The target was a bacterial ParE-like toxin domain-containing protein: MKHAASPRFWKAYAALHANVRKLADANFALLKSDPTHPSLQFKKVGRFWSARVGLRYRALAVETNDAYVWFWIGSHADYDRLVG

The starting design was an 85-residue minibinder: MDPEKVVKEFMEELSAHKKISSKLSKKNIERIRENYLKALEAFNKEDYLNFVVYFDAALEGLDKESADFVSDLMMDLLIKHEFQQ

The two are predicted to dock like this:
């Protein structure tokens, strides 16, 4: 399964503080090489797929036939509120 | 979920958040409303590529603070209505 991202996701990603972006780069590499790595917490939540980005952030994707399409990134506090 | 009902709730909460809503033109607000509705309709049809297209389009042209708030509110209400049905 491939990983893609929306233009808005890349804009949000580029706007992350540099140290957070470095962690996100590492997590994206892990997602490709070892998607079951416990630090990722890559799992389905409702009709979304969720992955951890460092200690404070999560990203959401939708699954298509060919790829996971990442479209949203937000803080852990916002994520916890969203999924309850 | 019912896209019209979700969008109505979104518009009420957005207008109540004066810090963000005061920064948005009438044209911005209508673009947000139209695209969120289309995103929810696509989501109901399991048309996830168009969901992402419309989700992104709703945020076009907004400053970072406004885009962050609007995207979070759009996700909050979508998930609320998905998990509370």
């Amino acid at each position: 399964m491939k990983h893609a991202a929306s233009p808005r996701f890349w804009k949000a990603y580029a706007a992350l503080h540099a140290n957070v972006r470095k962690l996100a780069d590492a997590n994206f590499a892990l997602l490709k090489s070892d998607p079951t790595h416990p630090s990722l917490q890559f799992k389905k939540v409702g009709r979304f797929w969720s992955a951890r980005v460092g200690l404070r952030y999560r990203a959401l994707a939708v699954e298509t036939n060919d790829a996971y399409v990442w479209f949203w990134i937000g803080s852990h506090a916002d994520y916890d509120r969203l999924v309850g | 979920m019912d896209p019209e009902k979700v969008v109505k709730e979104f518009m009420e909460e957005l207008s109540a958040h004066k810090k963000i809503s005061s920064k948005l033109s009438k044209k911005n607000i209508e673009r947000i409303r139209e695209n969120y509705l289309k995103a929810l309709e696509a989501f109901n049809k399991e048309d996830y590529l168009n969901f992402v297209v419309y989700f992104d389009a709703a945020l076009e042209g907004l400053d970072k603070e406004s885009a962050d708030f609007v995207s979070d509110l759009m996700m909050d209400l979508l998930i609320k209505h998905e998990f509370q049905q």

The site centred on hydrophobic strand residues of the target, Phe48, Val62, Val69, Phe71 and Trp72, together with Leu82 from a helix. Around them lay polar and charged residues, including Ser6, Arg8, Arg47, Asp78 and Arg81. The binder covered this surface mainly with its fourth and fifth helices.

All structures and outcomes described here were computed, and no affinity was measured. Each variant was made from the best design so far, called the reference, and replaced it only if predicted to bind better. Substitutions always refer to the binder.

## Phe51Arg and Met75Ala

With Phe51Arg and Met75Ala introduced, the predicted affinity for the target fell sharply. Phe51 in helix 4 and Met75 in helix 5 had both rested on the target's Phe48 and Phe71, and the variant could not be placed reliably. Burying a charge and opening a cavity were both plausible costs, but their effects could not be separated.

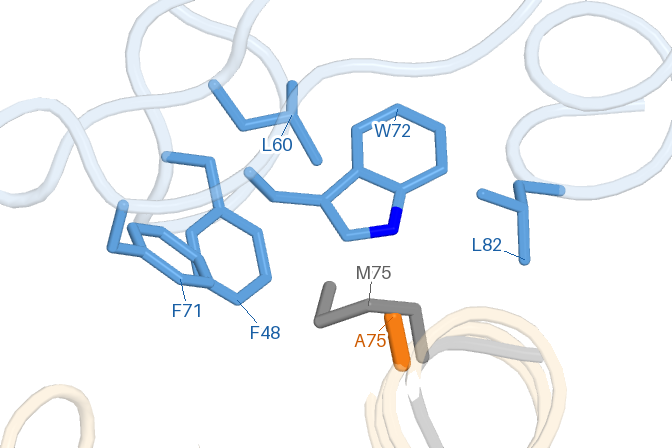
Met75Ala overlaid on the reference pose, with the old side chain gray, the new one orange, and target Phe48, Leu60, Phe71, Trp72 and Leu82 blue. These views use one predicted model apiece and draw its polar contacts as dashes; the text goes by what most predictions agree on, which may be fewer bonds.

## Phe43Ile

Phe43Ile likely disfavored complex formation. This helix 3 residue kept its backbone hydrogen bond and packing with the target's Arg47 but lost contact with the neighboring Phe48. Isoleucine, though hydrophobic, apparently lacked the reach of the aromatic ring.

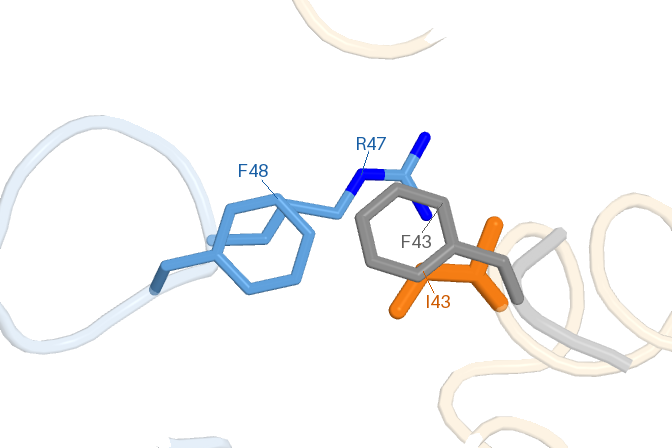
Phe43Ile beside target Arg47 and Phe48.

## Gln84Lys

The Gln84Lys variant, set against the reference, was predicted to bind about equally well. Neither side chain, near the end of helix 5, made lasting contact with the target, so the added charge presumably had little to act on. Gln84 was retained.

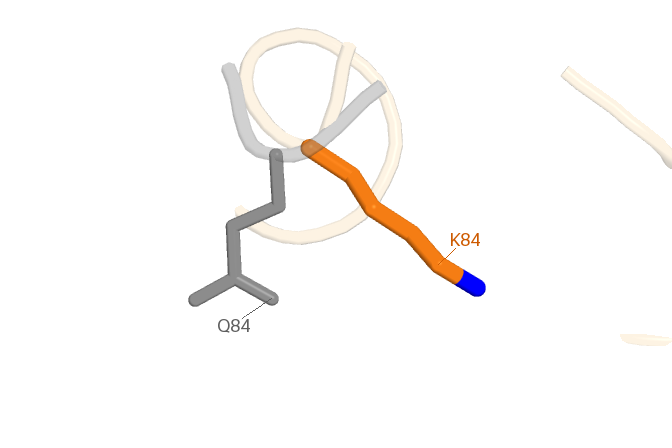
Gln84Lys, with no target residue near enough to be drawn.

## Phe55Glu and Asp56Gln

Against the reference, Phe55Glu with Asp56Gln likely lost on binding. In helix 4, Phe55 had lain against the target's Phe71 and Trp72, while Asp56 had hydrogen-bonded to its Ser6 and the backbone of its Arg8. Glu55 instead formed a salt bridge with Arg8, and Gln56 found no stable partner.

The binder shifted, gaining further salt bridges to target Arg8 and Lys11 while its Phe51 left target Phe48 and Val62. The new charge pairs apparently did not repay the lost packing and hydrogen bonds.

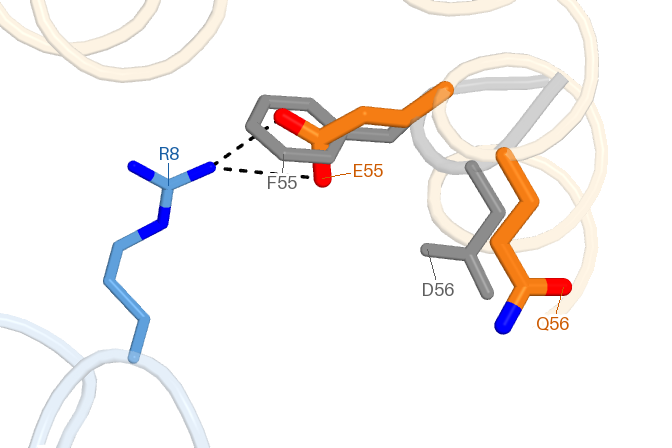
Phe55Glu and Asp56Gln near target Arg8, with the reference binder overlaid on the new pose.

## Met75Leu

With Met75Leu in place, predicted binding rose. Leucine touched the same target residues as methionine had, Phe48, Phe71, Trp72 and Leu82, so the contacts alone did not explain the gain. Its branched, less flexible side chain may have fitted the hollow with a smaller loss of freedom. This variant became the reference.

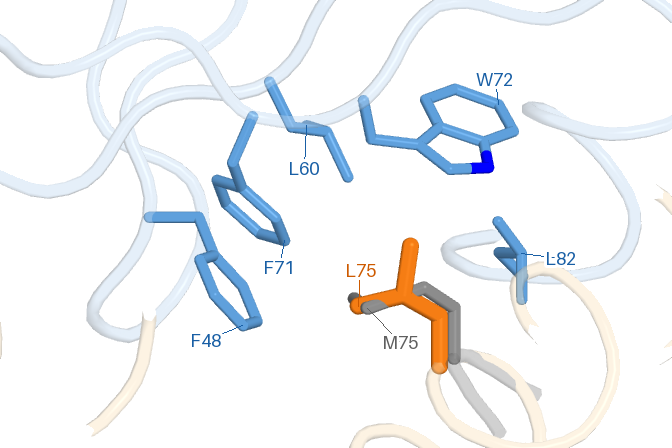
Met75Leu among target Phe48, Leu60, Phe71, Trp72 and Leu82.

## Asp56Arg

Once Asp56Arg was introduced, the computed affinity dropped steeply. Asp56 had accepted hydrogen bonds from the target's Ser6 and Arg8 backbone, and no dependable complex emerged for the variant. Arginine's side chain donates hydrogen bonds rather than accepting them, and it would also have brought positive charge close to Arg8.

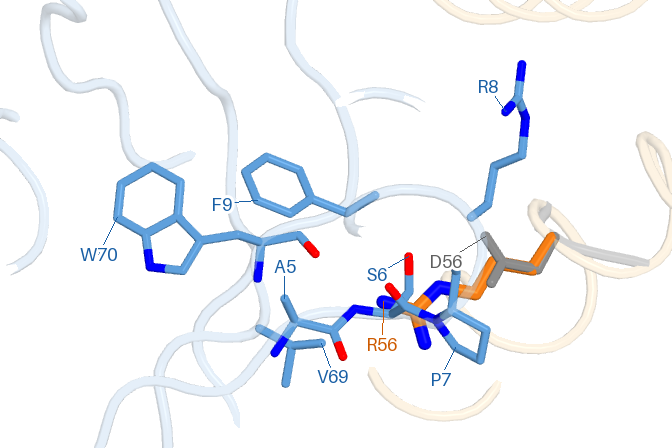
Asp56Arg overlaid on the reference pose, near target Ser6, Pro7, Arg8 and Phe9.

## Glu46Gln

Glu46Gln likely left complex formation about unchanged. Both glutamate and glutamine at this loop position only grazed the target's Arg47, suggesting that the negative charge contributed little. The substitution was not carried forward.

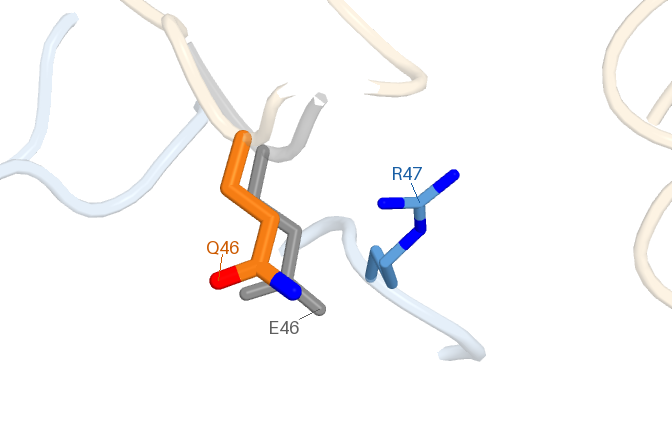
Glu46Gln next to target Arg47.

## Asp72Lys

The Asp72Lys variant was predicted to be a far weaker binder than the reference. Asp72, in helix 5, had hydrogen-bonded to the target's Trp72 while sitting near the like charge of its Asp78. Reversing the charge might have created an attraction, yet the binder no longer took up a well-defined position. The target's Arg81 also lay nearby, so lysine may have exchanged one repulsion for another.

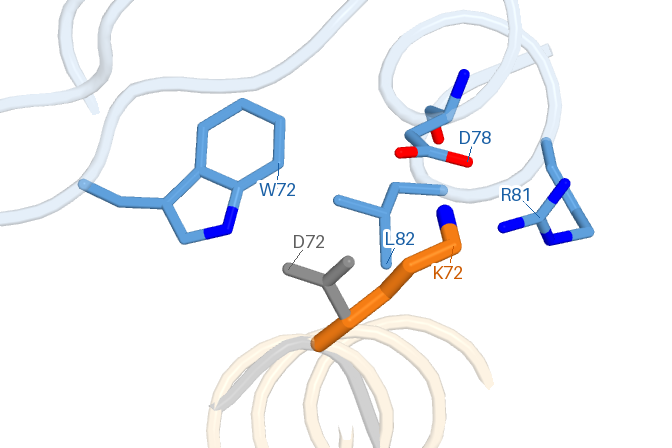
Asp72Lys overlaid on the reference pose, with target Trp72, Asp78, Arg81 and Leu82.

## Ala67Arg and Ile79Met

Ala67Arg with Ile79Met likely lost to the reference on binding. Both lay in helix 5. Where alanine had just brushed the target's Arg8, Arg67 pressed against it, bringing like charges together. Met79 kept isoleucine's contacts with target Phe48 and Leu82 but lost Val83. Either change could have been responsible, and a salt bridge gained between binder Asp76 and target Arg81 did not compensate.

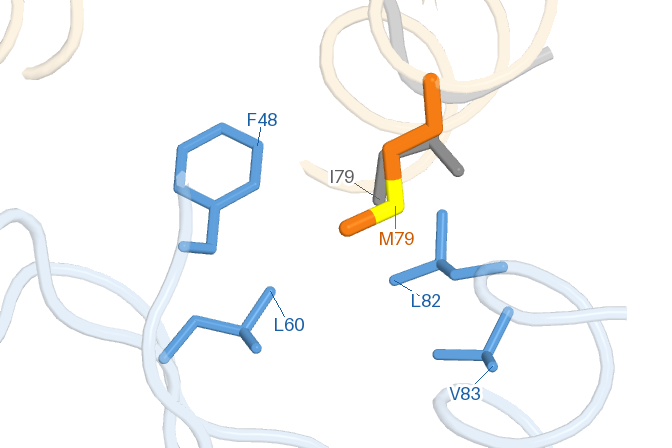
Ile79Met with target Phe48, Leu60, Leu82 and Val83.

## Glu82Trp

With Glu82Trp in place, modelled binding fell a long way. Glu82, late in helix 5, had formed a salt bridge with the target's Arg47, whereas tryptophan merely lay against it. The binder's Glu46 took over the charge pairing without rescuing the result. That bridge may have been a poor replacement, or the bulky ring may have carried its own cost.

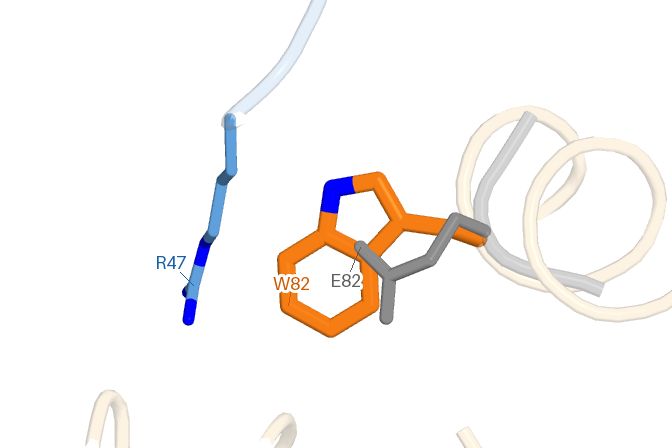
Glu82Trp beside target Arg47.

## Phe55Val

Introducing Phe55Val greatly lowered the predicted affinity. The ring of Phe55 had met the target's Phe71, and with valine no trustworthy binding arrangement was found. Valine was probably too short to span that gap, and its branching next to the backbone also suits helices poorly.

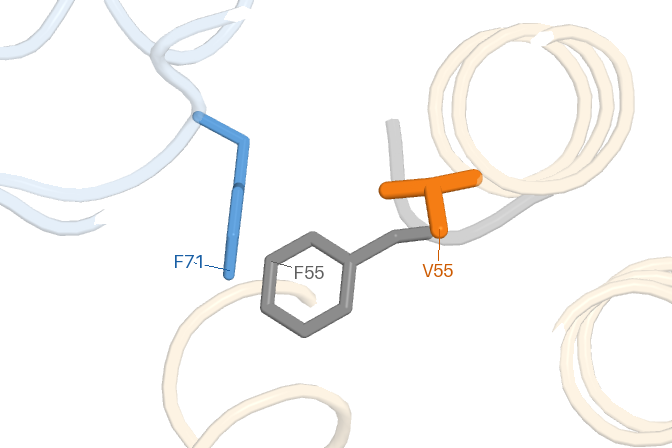
Phe55Val facing target Phe71.

## Asp56Ser

Asp56Ser likely disfavored complex formation, and strongly so. Without the aspartate's hydrogen bonds to target Ser6 and Arg8, the binder's placement became uncertain. Serine is small and neutral, so crowding or repulsion was an unlikely cause. The carboxylate itself seemed to matter, as it often does beside the exposed backbone NH groups at the start of a helix.

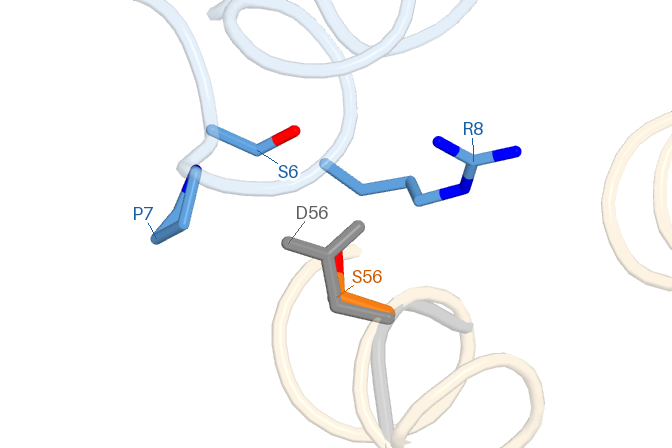
Asp56Ser overlaid on the reference pose, by target Ser6, Pro7 and Arg8.

## Phe51Asp and Phe83Ile

The variant carrying Phe51Asp and Phe83Ile was computed to be a much weaker binder than the reference. Asp51 kept none of phenylalanine's packing on target Phe48, Val62 and Phe71. The binder moved, and position 83 in helix 5 traded target Gly46 for Val45, Phe48, Tyr79 and Val83.

Although other contacts also formed, the binder's Phe43 and Tyr48 lost their hydrogen bonds to target Arg47. A charge facing the hydrophobic centre was a plausible cause, but neither substitution was tested alone.

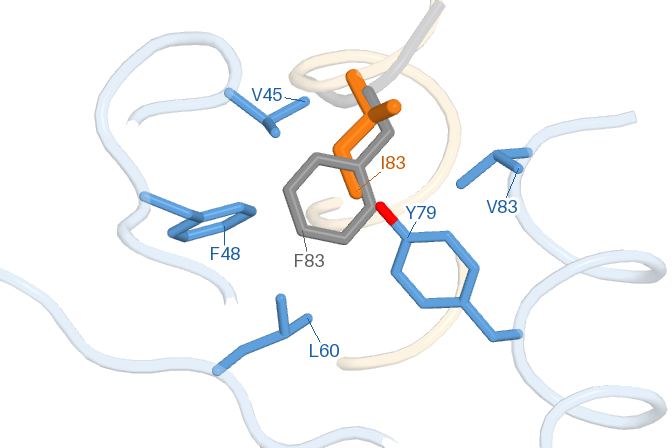
Phe83Ile near target Val45, Phe48, Leu60, Tyr79 and Val83, with the reference binder overlaid on the new pose.

## Asp56Tyr

Against the reference, Asp56Tyr likely lost on binding by a wide margin. The variant gave no reliable complex. Like arginine and serine, tyrosine presumably could not reproduce the compact carboxylate's hydrogen bonds to the target's Ser6 and Arg8 backbone.

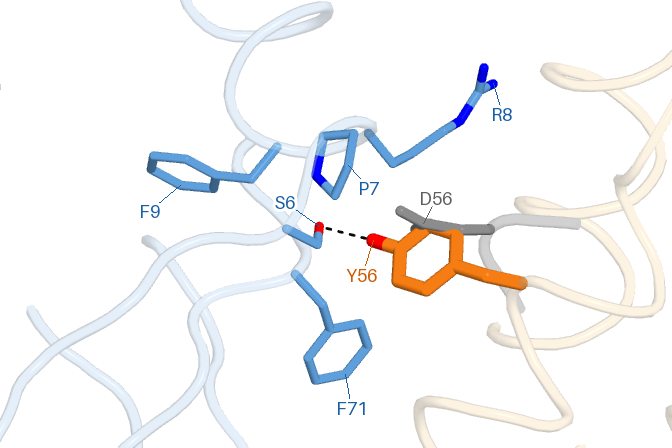
Asp56Tyr with target Ser6, Pro7, Arg8, Phe9 and Phe71.

## Phe43Glu

With Phe43Glu in place, predicted binding dropped severely. Phe43 had covered the target's Arg47 and Phe48, and although glutamate could in principle pair with the arginine, no convincing pose resulted. Together with the milder loss from isoleucine, this suggested that the position needed a broad nonpolar surface.

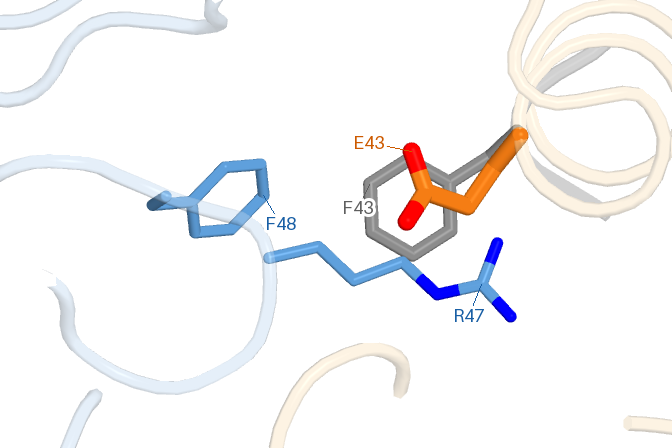
Phe43Glu near target Arg47 and Phe48.

## Asp72Asn

With Asp72Asn introduced, the predicted affinity rose. Asparagine kept the hydrogen bond to the target's Trp72 and added one to its Asp78. The amide has nearly the shape of a carboxylate but is neutral and can donate hydrogen bonds, so it probably turned a repulsion into an attraction. Asn72 joined Leu75 in the reference.

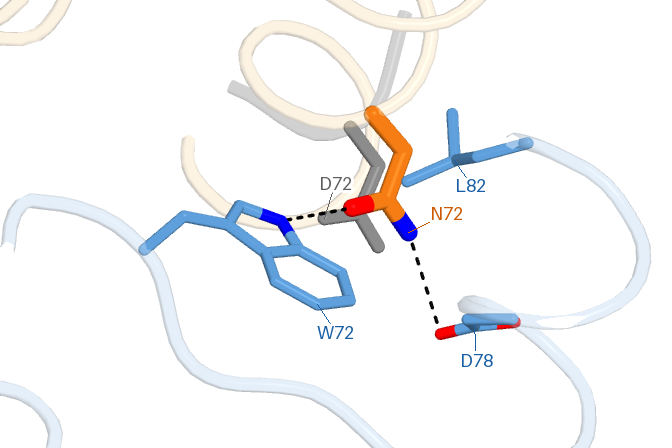
Asp72Asn with target Trp72, Asp78 and Leu82.

## Phe83Lys

Phe83Lys likely favored complex formation. Phenylalanine had leaned on the target's Gly46, whereas lysine only skimmed its Leu82 and Val83, so the contacts offered no clear explanation. A flexible, charged side chain may simply have suited the edge of the interface better. Lys83 was carried forward.

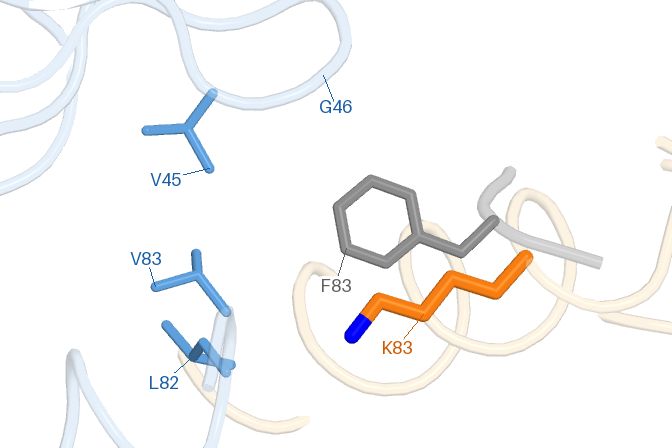
Phe83Lys near target Val45, Gly46, Leu82 and Val83.

## Tyr48Asn and Asn72Tyr

The variant with Tyr48Asn and Asn72Tyr, set against the reference, was predicted to be a stronger binder. Asn48, in helix 4, preserved the hydrogen bond to target Arg47 and the contact with Val62, and added a hydrogen bond to the backbone of target Glu63. Tyr72 gave up asparagine's hydrogen bonds and instead lay against target Asp78, Arg81 and Leu82.

Elsewhere, the binder's Val52 reached target Val62, while its Glu82 lost the salt bridge to target Arg47. Neither substitution could be credited separately, and both were kept.

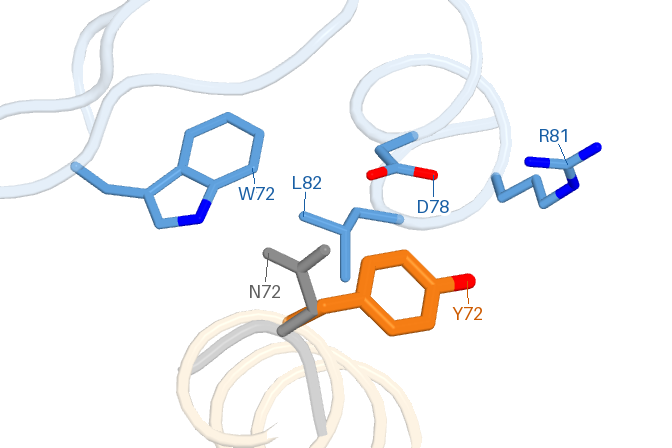
Asn72Tyr with target Trp72, Asp78, Arg81 and Leu82.

## The resulting design

The best design combined Tyr48Asn, Asp72Tyr, Met75Leu and Phe83Lys. Its interface was modelled with confidence, and it was predicted to bind far better than the start.

Its sequence was: MDPEKVVKEFMEELSAHKKISSKLSKKNIERIRENYLKALEAFNKEDNLNFVVYFDAALEGLDKESADFVSYLMLDLLIKHEKQQ

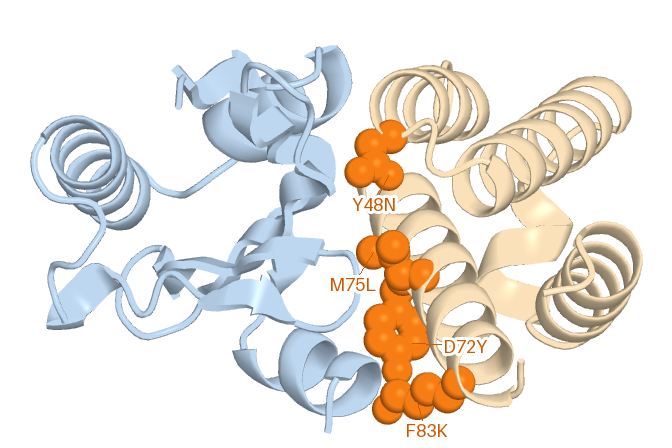
The whole complex, with the target pale blue, the binder pale orange and the side chains that differ from the start as orange spheres.

## What the predictions favored

The predictions favored a hydrophobic centre, with the binder's Phe43, Phe51, Phe55, Leu75 and Ile79 covering the target's Phe48, Phe71 and their neighbors. Single substitutions supported aromatic rings at 43 and 55, and leucine over methionine at 75. The evidence for positions 51 and 79 came only from paired changes.

Around that centre, binder position 56 called for aspartate, facing target Ser6 and the Arg8 backbone. Position 72 did best with a neutral side chain, either asparagine or, alongside Asn48, tyrosine. Lysine was preferred to phenylalanine at 83. Glutamate was much preferred to tryptophan at 82, although the best design did without its salt bridge. The changes tried at 46 and 84 made little difference.

The changes to avoid, by these predictions, were shrinking or charging the central hydrophobic residues, replacing Asp56, and placing lysine at 72. New salt bridges at the rim did not rescue any variant that had given up central packing.